# Shaping a helical minibinder against MlaB

The target is MlaB, the anti-anti-sigma factor of the ABC phospholipid uptake system in Shewanellaceae, or possibly one domain of it.

Target sequence: MASFNEHANQCNLSGRLSATEVKSLWSQRTQILSSDIQQLNLSRLEFADSAGVAFLLELLAIQRTLNPNFKLVAPAAQLEKLIALYDLEKFFESKGDA

The site on MlaB spans the helical residues Val22, Lys23, Trp26, Ser50, Ala51, Ala54, Leu57, Glu58, Leu82, Leu85, Tyr86 and Leu88, along with Arg29, Asp49 and Asp87 in loops. The binder, 86 residues long, faces it with its second and third helices.

Starting binder: NEEEEEEEEMSEEEREEKLREYKREKRDLKEDIELMAEDFEKAKRRLGGKNPEELERAEENFLKSVSILESMIRAIERKIEELESS

Folding the sequences together gives this model.
Amino acid sequence: MASFNEHANQCNLSGRLSATEVKSLWSQRTQILSSDIQQLNLSRLEFADSAGVAFLLELLAIQRTLNPNFKLVAPAAQLEKLIALYDLEKFFESKGDA
Amino acid sequence: NEEEEEEEEMSEEEREEKLREYKREKRDLKEDIELMAEDFEKAKRRLGGKNPEELERAEENFLKSVSILESMIRAIERKIEELESS
Repeated sequence: MASFNEHANQCNLSGRLSATEVKSLWSQRTQILSSDIQQLNLSRLEFADSAGVAFLLELLAIQRTLNPNFKLVAPAAQLEKLIALYDLEKFFESKGDA
Repeated sequence: NEEEEEEEEMSEEEREEKLREYKREKRDLKEDIELMAEDFEKAKRRLGGKNPEELERAEENFLKSVSILESMIRAIERKIEELESS
């Protein structure tokens, strides 16, 4: 199960983001993040699969139409392996780079 | 601490499990592309001949997203091919 917790202009994503969660979240994808959110913090996301990574990139694209500087930040170790597998590092920031 | 890593032999069971995982992941990515395509088809019907600039932008965004997912699928296919040829 994936949990989105917003505080000020940041959102923390925790739990799991797999194909299962993506299927349940897809229809709401434009409404998951409030329009003023500037960062989605991934340090507490314990597990993602390839569908989960694809979903994060879709959220990035959607949110950047509202906030051009929106960032996906601080991927945890398990997610970093997928990012490296797919050569997607350019879409993610370490926590200190924000 | 740079390392050159060579492929390690894995058991037949480990190889089969990784193959099942990669094939499942590939299927899930294809399903994501189908969801994106369905949404784009709905946008085409809503925007029709009413606003060609919005439709063009929607198409561009759809194609960019699909292109990324297709590159992820190609990466998985290379991993599957490596495992099946070992």

Nothing here is measured: the structures are computed, and every effect on binding reflects how a structure prediction model judges the interface. Each trial mutates the running best, which changes only when a variant outperforms it.

## The second helix along target Trp26

What happens when the binder takes Leu29Val, Leu35Asn and Asp39Met together? Leu29 rests on target Ser50 and Leu35 on target Trp26, while Asp39 hydrogen-bonds to that tryptophan and forms a salt bridge with target Arg29. Predicted binding is far weaker. The binder shifts, and although Val29 still reaches Ser50, Asn35 and Met39 end up by target Lys23. Losing two holds on Trp26 may be what lets it slide.

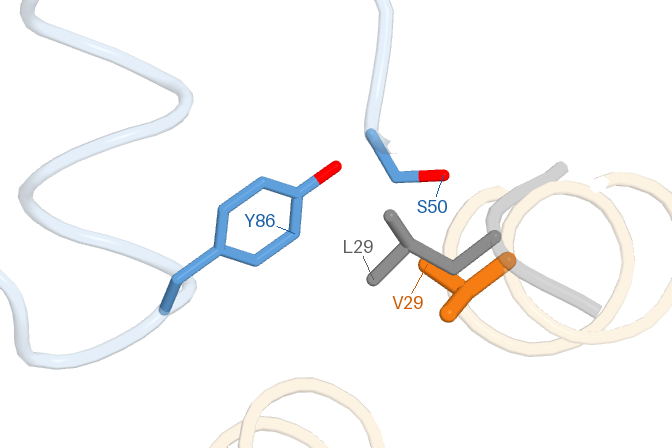
Leu29Val near target Ser50 and Tyr86, with the old binder laid onto the new pose, the old side chain gray, the new one orange and target residues blue. These views use one predicted model apiece and draw its polar contacts as dashes; the text follows the consensus of the predictions, so the two can differ.

How about Asp28Glu, Asp32His and Leu35Phe? Binder Asp28 touches target Ala19 and lies near the like-charged Asp49, Asp32 grazes target Val22, Ala51 and Ala54, and Leu35 meets Trp26. Computed binding goes up, making this the running best. His32 now lies against Trp26, Phe35 covers both Trp26 and Lys23, and Glu28 only brushes Ala19. Two rings plausibly suit the tryptophan's broad surface, though this trial cannot divide the credit.

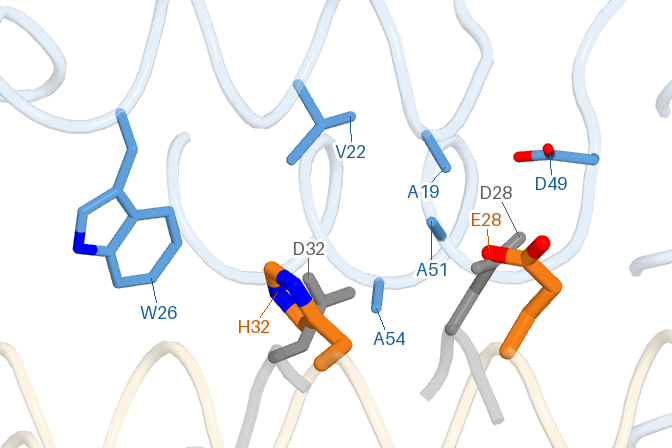
Asp28Glu and Asp32His with target Ala19, Val22, Trp26, Asp49, Ala51 and Ala54.

What does His32Asn do to a binder position that now leans on target Trp26? Predicted affinity is much lower. Asn32 leaves the tryptophan and scarcely reaches target Ala51 and Ala54. Since aspartate also makes little contact here, the histidine ring probably fills space that short polar groups cannot.

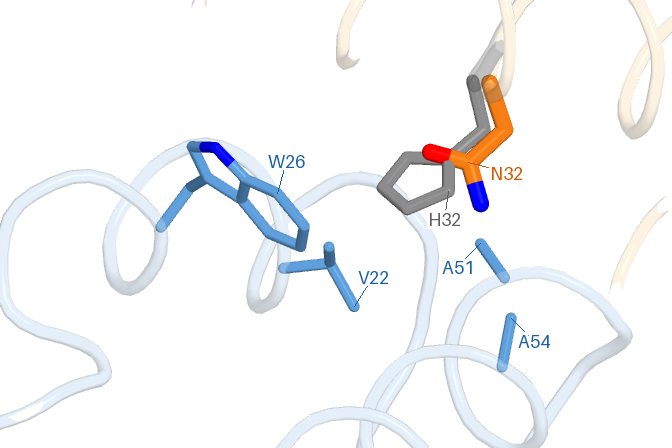
His32Asn among target Val22, Trp26, Ala51 and Ala54.

## Both helices, from target Trp26 to Tyr86

Does Ala75Gly matter, when the binder's third helix offers just a methyl group to target Tyr86 at this spot? The mutation is expected to hurt. Gly75 has no lasting contact with the target, so the cost may combine lost packing with glycine's tendency to loosen a helix.

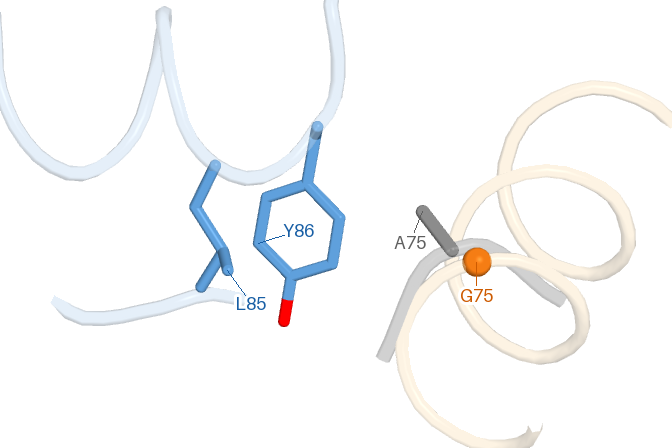
Ala75Gly beside target Leu85 and Tyr86.

And Phe35Ile, where the binder's ring spans target Lys23 and Trp26? Predicted binding is weaker. Ile35 keeps only Trp26, and binder Asp39 stops packing against that residue. A branched aliphatic side chain seems to cover this patch less well than a flat ring.

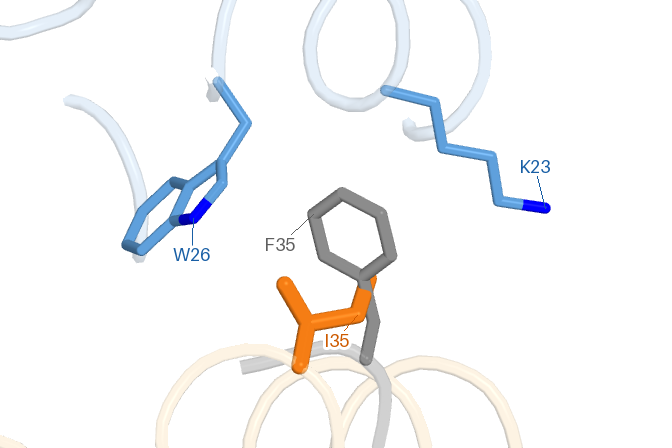
Phe35Ile with target Lys23 and Trp26.

What follows from Asp39Ala, given that the binder's aspartate packs against and hydrogen-bonds to target Trp26 and pairs with target Arg29? Computed binding goes down. Ala39 hardly reaches the tryptophan. Packing and polar interactions vanish together, so alanine may simply be too short.

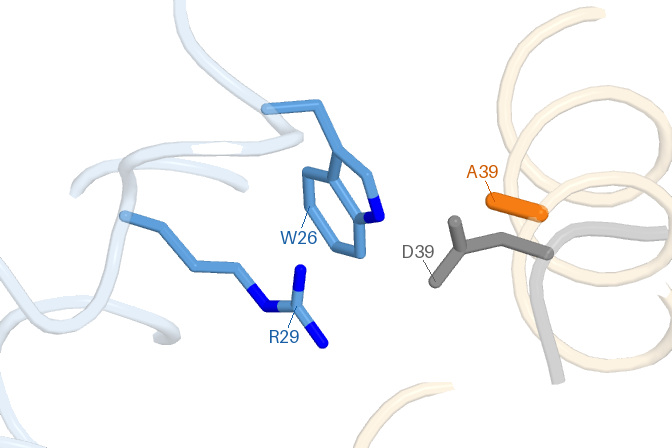
Asp39Ala near target Trp26 and Arg29.

Suppose the binder takes Glu25Asp, Leu29Val and Asp39Gly? Glu25 hydrogen-bonds to target Ser50, including its backbone, Leu29 touches Ser50 and Tyr86, and Asp39 holds target Trp26 and Arg29. Predicted affinity falls sharply. Asp25 and Val29 make only glancing contacts, and Gly39 makes no steady one. All three are shorter than before and probably fail to bridge the gap.

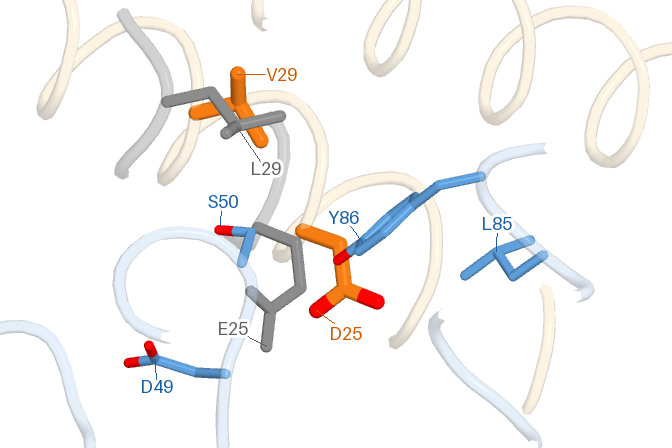
Glu25Asp and Leu29Val with target Asp49, Ser50, Leu85 and Tyr86.

What about Glu25His alone, at that same binder glutamate bonded to target Ser50? Predicted binding is stronger, and the mutation is carried forward. His25 keeps a hydrogen bond to Ser50, binder Glu28 now bonds to the serine and its backbone, and binder His32 gains target Ala51. Removing a negative charge near target Asp49 may help Glu28 settle there.

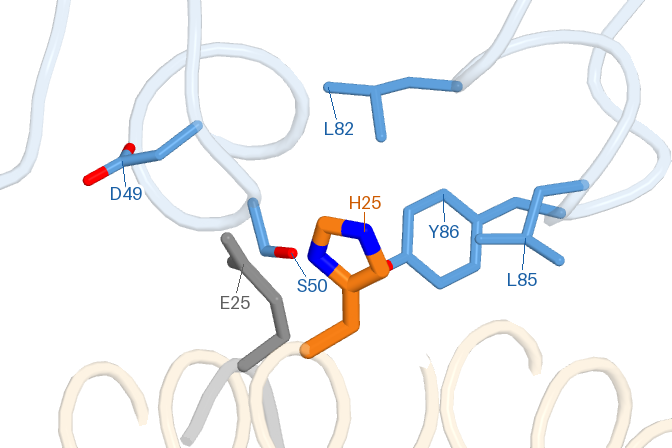
Glu25His among target Asp49, Ser50, Leu82, Leu85 and Tyr86.

How does the binder respond to Phe35Trp, Asp39Phe and Leu69Phe? Phe35 lies on target Lys23 and Trp26, Asp39 on Trp26, and Leu69 on target Ala54. Computed binding is about level, so the running best stands. Trp35 keeps both partners, Phe39 touches target Trp26 and Ser27, and Phe69 adds target Ala51. However, binder His32 leaves Trp26 and Glu28 loses its bonds to target Ser50, so gains and losses may cancel.

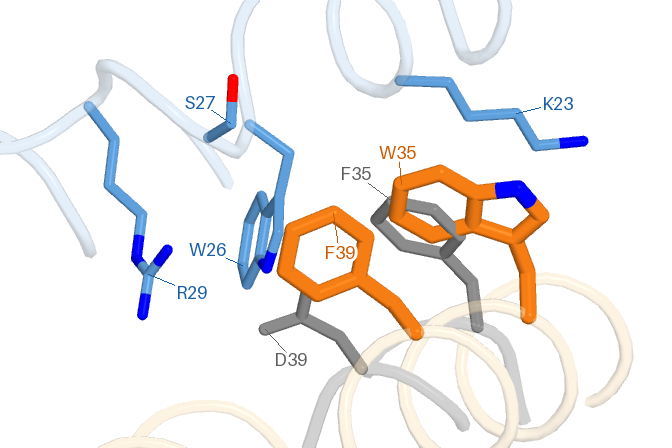
Asp39Phe and Phe35Trp with target Lys23, Trp26, Ser27 and Arg29.

What comes of Glu28Asp, Leu69Arg and Ile76Thr? Binder Glu28 bonds to target Ser50, Leu69 sits on target Ala54, and Ile76 on target Leu85. Predicted binding is much weaker. Arg69 gains a salt bridge with target Glu58, but Asp28 and Thr76 barely reach their partners, and binder His25 and Asp39 lose their hydrogen bonds to the target. One new charge pair apparently cannot offset that much loosening.

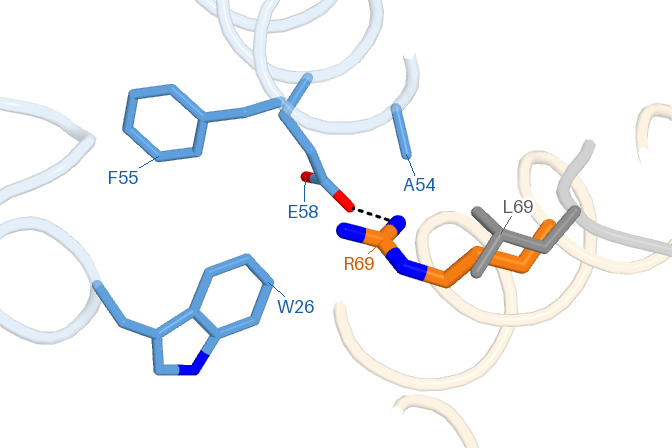
Leu69Arg near target Trp26, Ala54, Phe55 and Glu58.

What is the effect of Met72Asn, where the binder's methionine nestles among target Val53, Tyr86 and Leu88? Predicted affinity is lower. Asn72 retains only Tyr86, and binder Ala75 loses its contact with that ring. This largely hydrophobic patch likely wants a longer, nonpolar occupant.

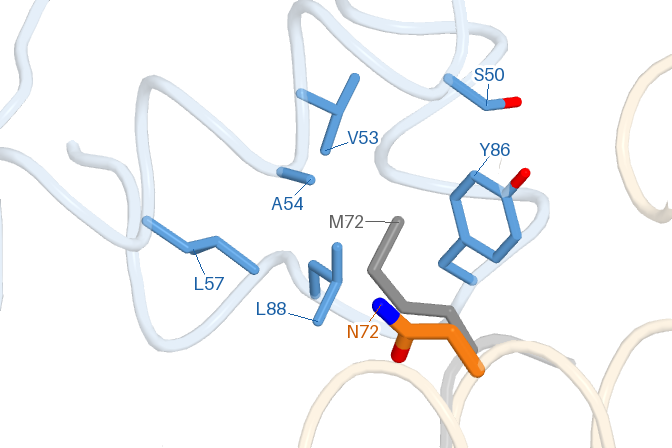
Met72Asn among target Ser50, Val53, Ala54, Leu57, Tyr86 and Leu88.

And Met36Val, at a binder methionine that touches target Trp26? This is expected to help, and it joins the running best. Val36 still meets Trp26, while the binder's third helix gains contacts: Ser65 with Trp26, Ile68 with target Leu57, and Met72 with target Ala54. The compact valine may leave room for that helix to sit closer.

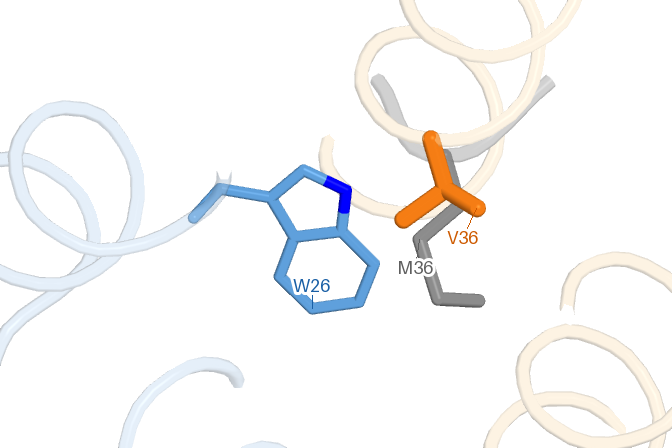
Met36Val beside target Trp26.

What if Phe35Leu, Ser65Phe and Arg78Ile arrive together? Binder Phe35 covers target Lys23 and Trp26, Ser65 touches Trp26 and hydrogen-bonds to target Glu58, and Arg78 skims target Asp87. Computed binding drops steeply. Phe65 packs against target Trp26, Ala54 and Glu58 without the hydrogen bond, while Leu35 and Ile78 have no stable partners. Losing the ring at 35 probably contributes, as Phe35Ile suggests, and Phe65 may crowd the interface.

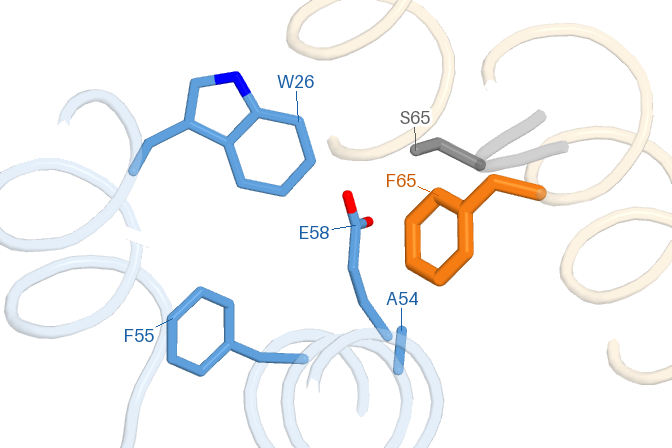
Ser65Phe with target Trp26, Ala54, Phe55 and Glu58.

## Around target Ser50, Leu85 and Tyr86

What does Glu28Leu change, when the binder's glutamate bonds to target Ser50 but lies close to the like-charged Asp49? Predicted affinity is essentially unchanged, and Glu28 stays. Leu28 packs against both target residues. Giving up hydrogen bonds may be balanced by new packing and relief from charge repulsion.

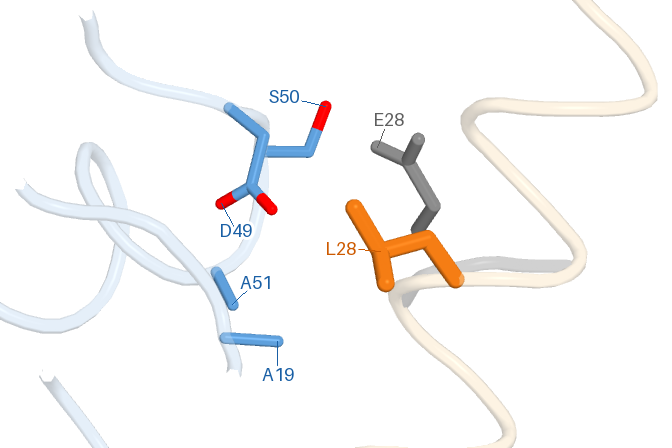
Glu28Leu near target Ala19, Asp49, Ser50 and Ala51.

Does Tyr22Trp make a difference where the binder's tyrosine rests on target Leu85? Computed binding holds steady, and the mutation is not kept. Trp22 touches the same leucine, so the larger ring appears to find nothing extra.

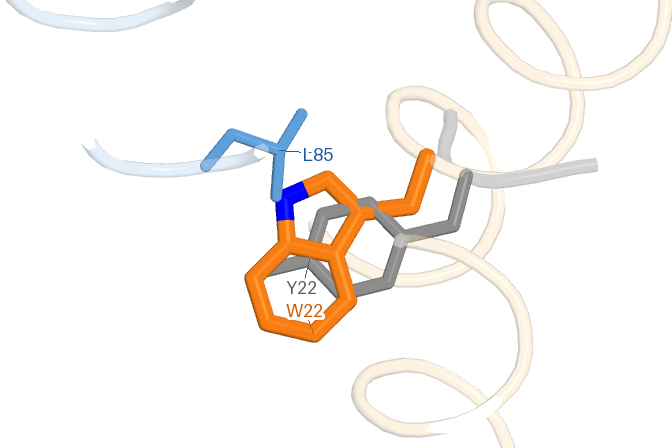
Tyr22Trp beside target Leu85.

How do Tyr22His, Met72Leu and Ala75Thr fare? Binder Tyr22 touches target Leu85, Met72 meets target Val53, Ala54 and Tyr86, and Ala75 lies on Tyr86. Predicted affinity is higher, and all three enter the running best. Leu72 reaches target Ala54, Leu57, Tyr86 and Leu88, Thr75 keeps Tyr86, and His22 only grazes Leu85. Leucine's fit in the hydrophobic patch is a plausible cause, but no variant tests it alone.

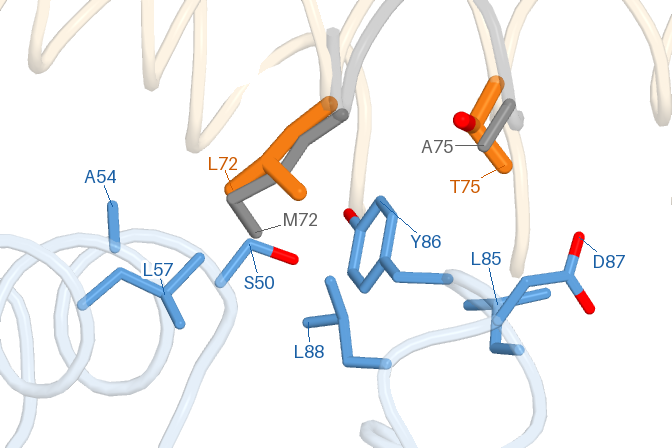
Met72Leu and Ala75Thr with target Ser50, Ala54, Leu57, Leu85, Tyr86, Asp87 and Leu88.

## Across the whole binding face

What should we expect from Leu29Gly, Ser65Thr and Ile68Val? Binder Leu29 contacts target Ser50 and Tyr86, Ser65 engages target Trp26 and Glu58, and Ile68 touches target Leu57. Predicted binding weakens greatly. Thr65 and Val68 keep their partners, but Gly29 scarcely meets Ser50, and the hydrogen bonds from binder His25 and Glu28 to that serine are disturbed. The gap left at 29 is the likeliest culprit, though it is not isolated.

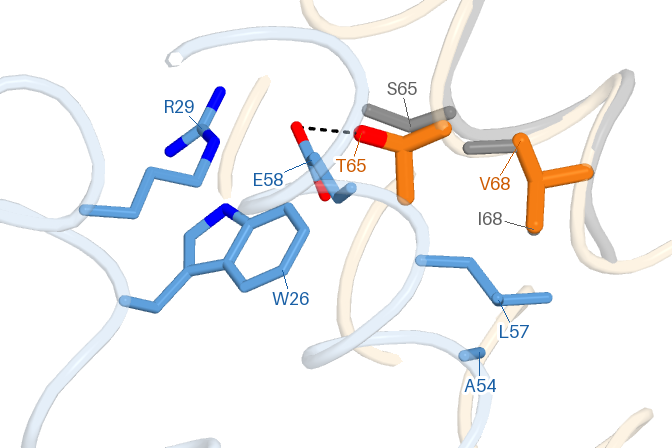
Ser65Thr and Ile68Val near target Trp26, Arg29, Ala54, Leu57 and Glu58.

And Asp39Glu, Glu59Lys and Ser85Ala? Binder Asp39 packs against and hydrogen-bonds to target Trp26, while binder Glu59 and Ser85 have no regular target contact. Predicted affinity is much the same, leaving the running best in place. Lys59 and Ala85 also stay clear, and Glu39 keeps the packing without the hydrogen bond. As with Phe39, this suggests that reaching Trp26 matters more than bonding to it.

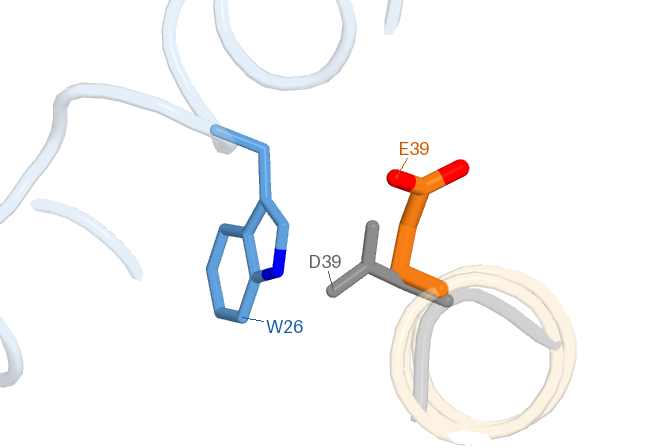
Asp39Glu beside target Trp26.

What happens with Ser65Thr, Leu72Glu and Thr75Gln? Binder Ser65 engages target Trp26 and Glu58, Leu72 fills the patch around target Leu57 and Leu88, and Thr75 touches target Tyr86. Computed binding goes down a long way. The binder adopts a different pose, with Glu72 bonded to target Ser50 near Asp49, Thr65 on target Ala54, and Gln75 just brushing target Leu85. Burying a carboxylate among nonpolar residues is costly, which may drive the rearrangement.

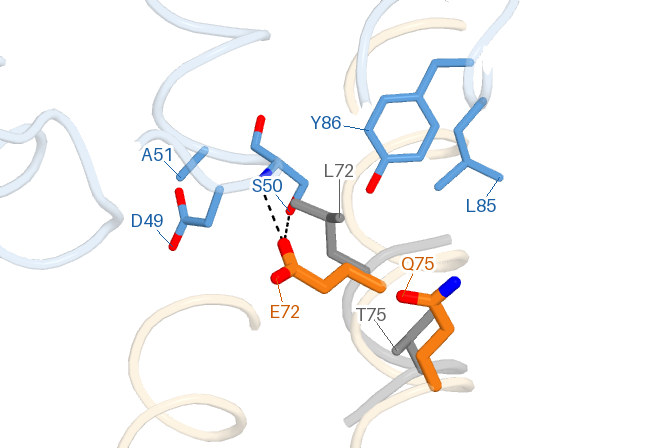
Leu72Glu and Thr75Gln with target Asp49, Ser50, Ala51, Leu85 and Tyr86, the old binder laid onto the new pose.

## What MlaB asks of a binder

The best design overall carries Tyr22His, Glu25His, Asp28Glu, Asp32His, Leu35Phe, Met36Val, Met72Leu and Ala75Thr. Its predicted binding is far stronger than the starting binder's, and its interface is modelled with confidence.

Final binder: NEEEEEEEEMSEEEREEKLREHKRHKRELKEHIEFVAEDFEKAKRRLGGKNPEELERAEENFLKSVSILESLIRTIERKIEELESS

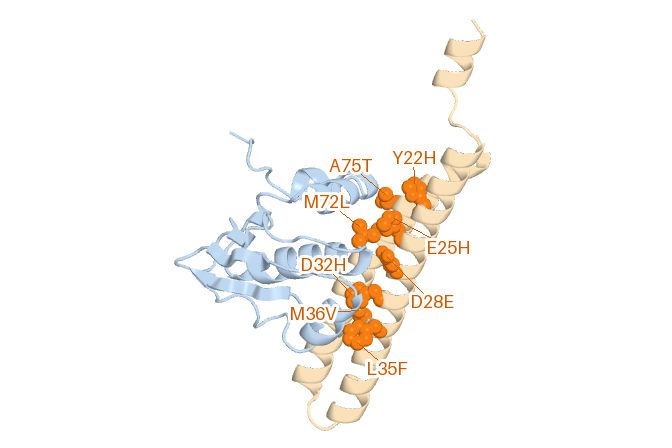
The whole final complex, with the target pale blue, the binder pale orange and side chains that differ from the start as orange spheres.

Around target Trp26, the predictions favor rings at binder positions 32 and 35, a compact valine at 36, and a side chain at 39 long enough to reach the tryptophan. Near target Ser50, they favor histidine at binder position 25 and accept glutamate or leucine at 28. Every variant that shortens binder Leu29 fares badly, though always alongside other mutations.

On the binder's third helix, the predictions favor a sizeable nonpolar residue at 72, facing target Ala54, Leu57, Tyr86 and Leu88, and alanine or threonine at 75 against Tyr86. Binder Ser65, Ile68, Leu69 and Ile76 complete that face, but none is tested alone.

The predictions argue against glycine at contact positions, short polar residues at binder position 32, and polar or charged groups at 72. Extra aromatic bulk brings no computed gain where it only repeats an existing contact.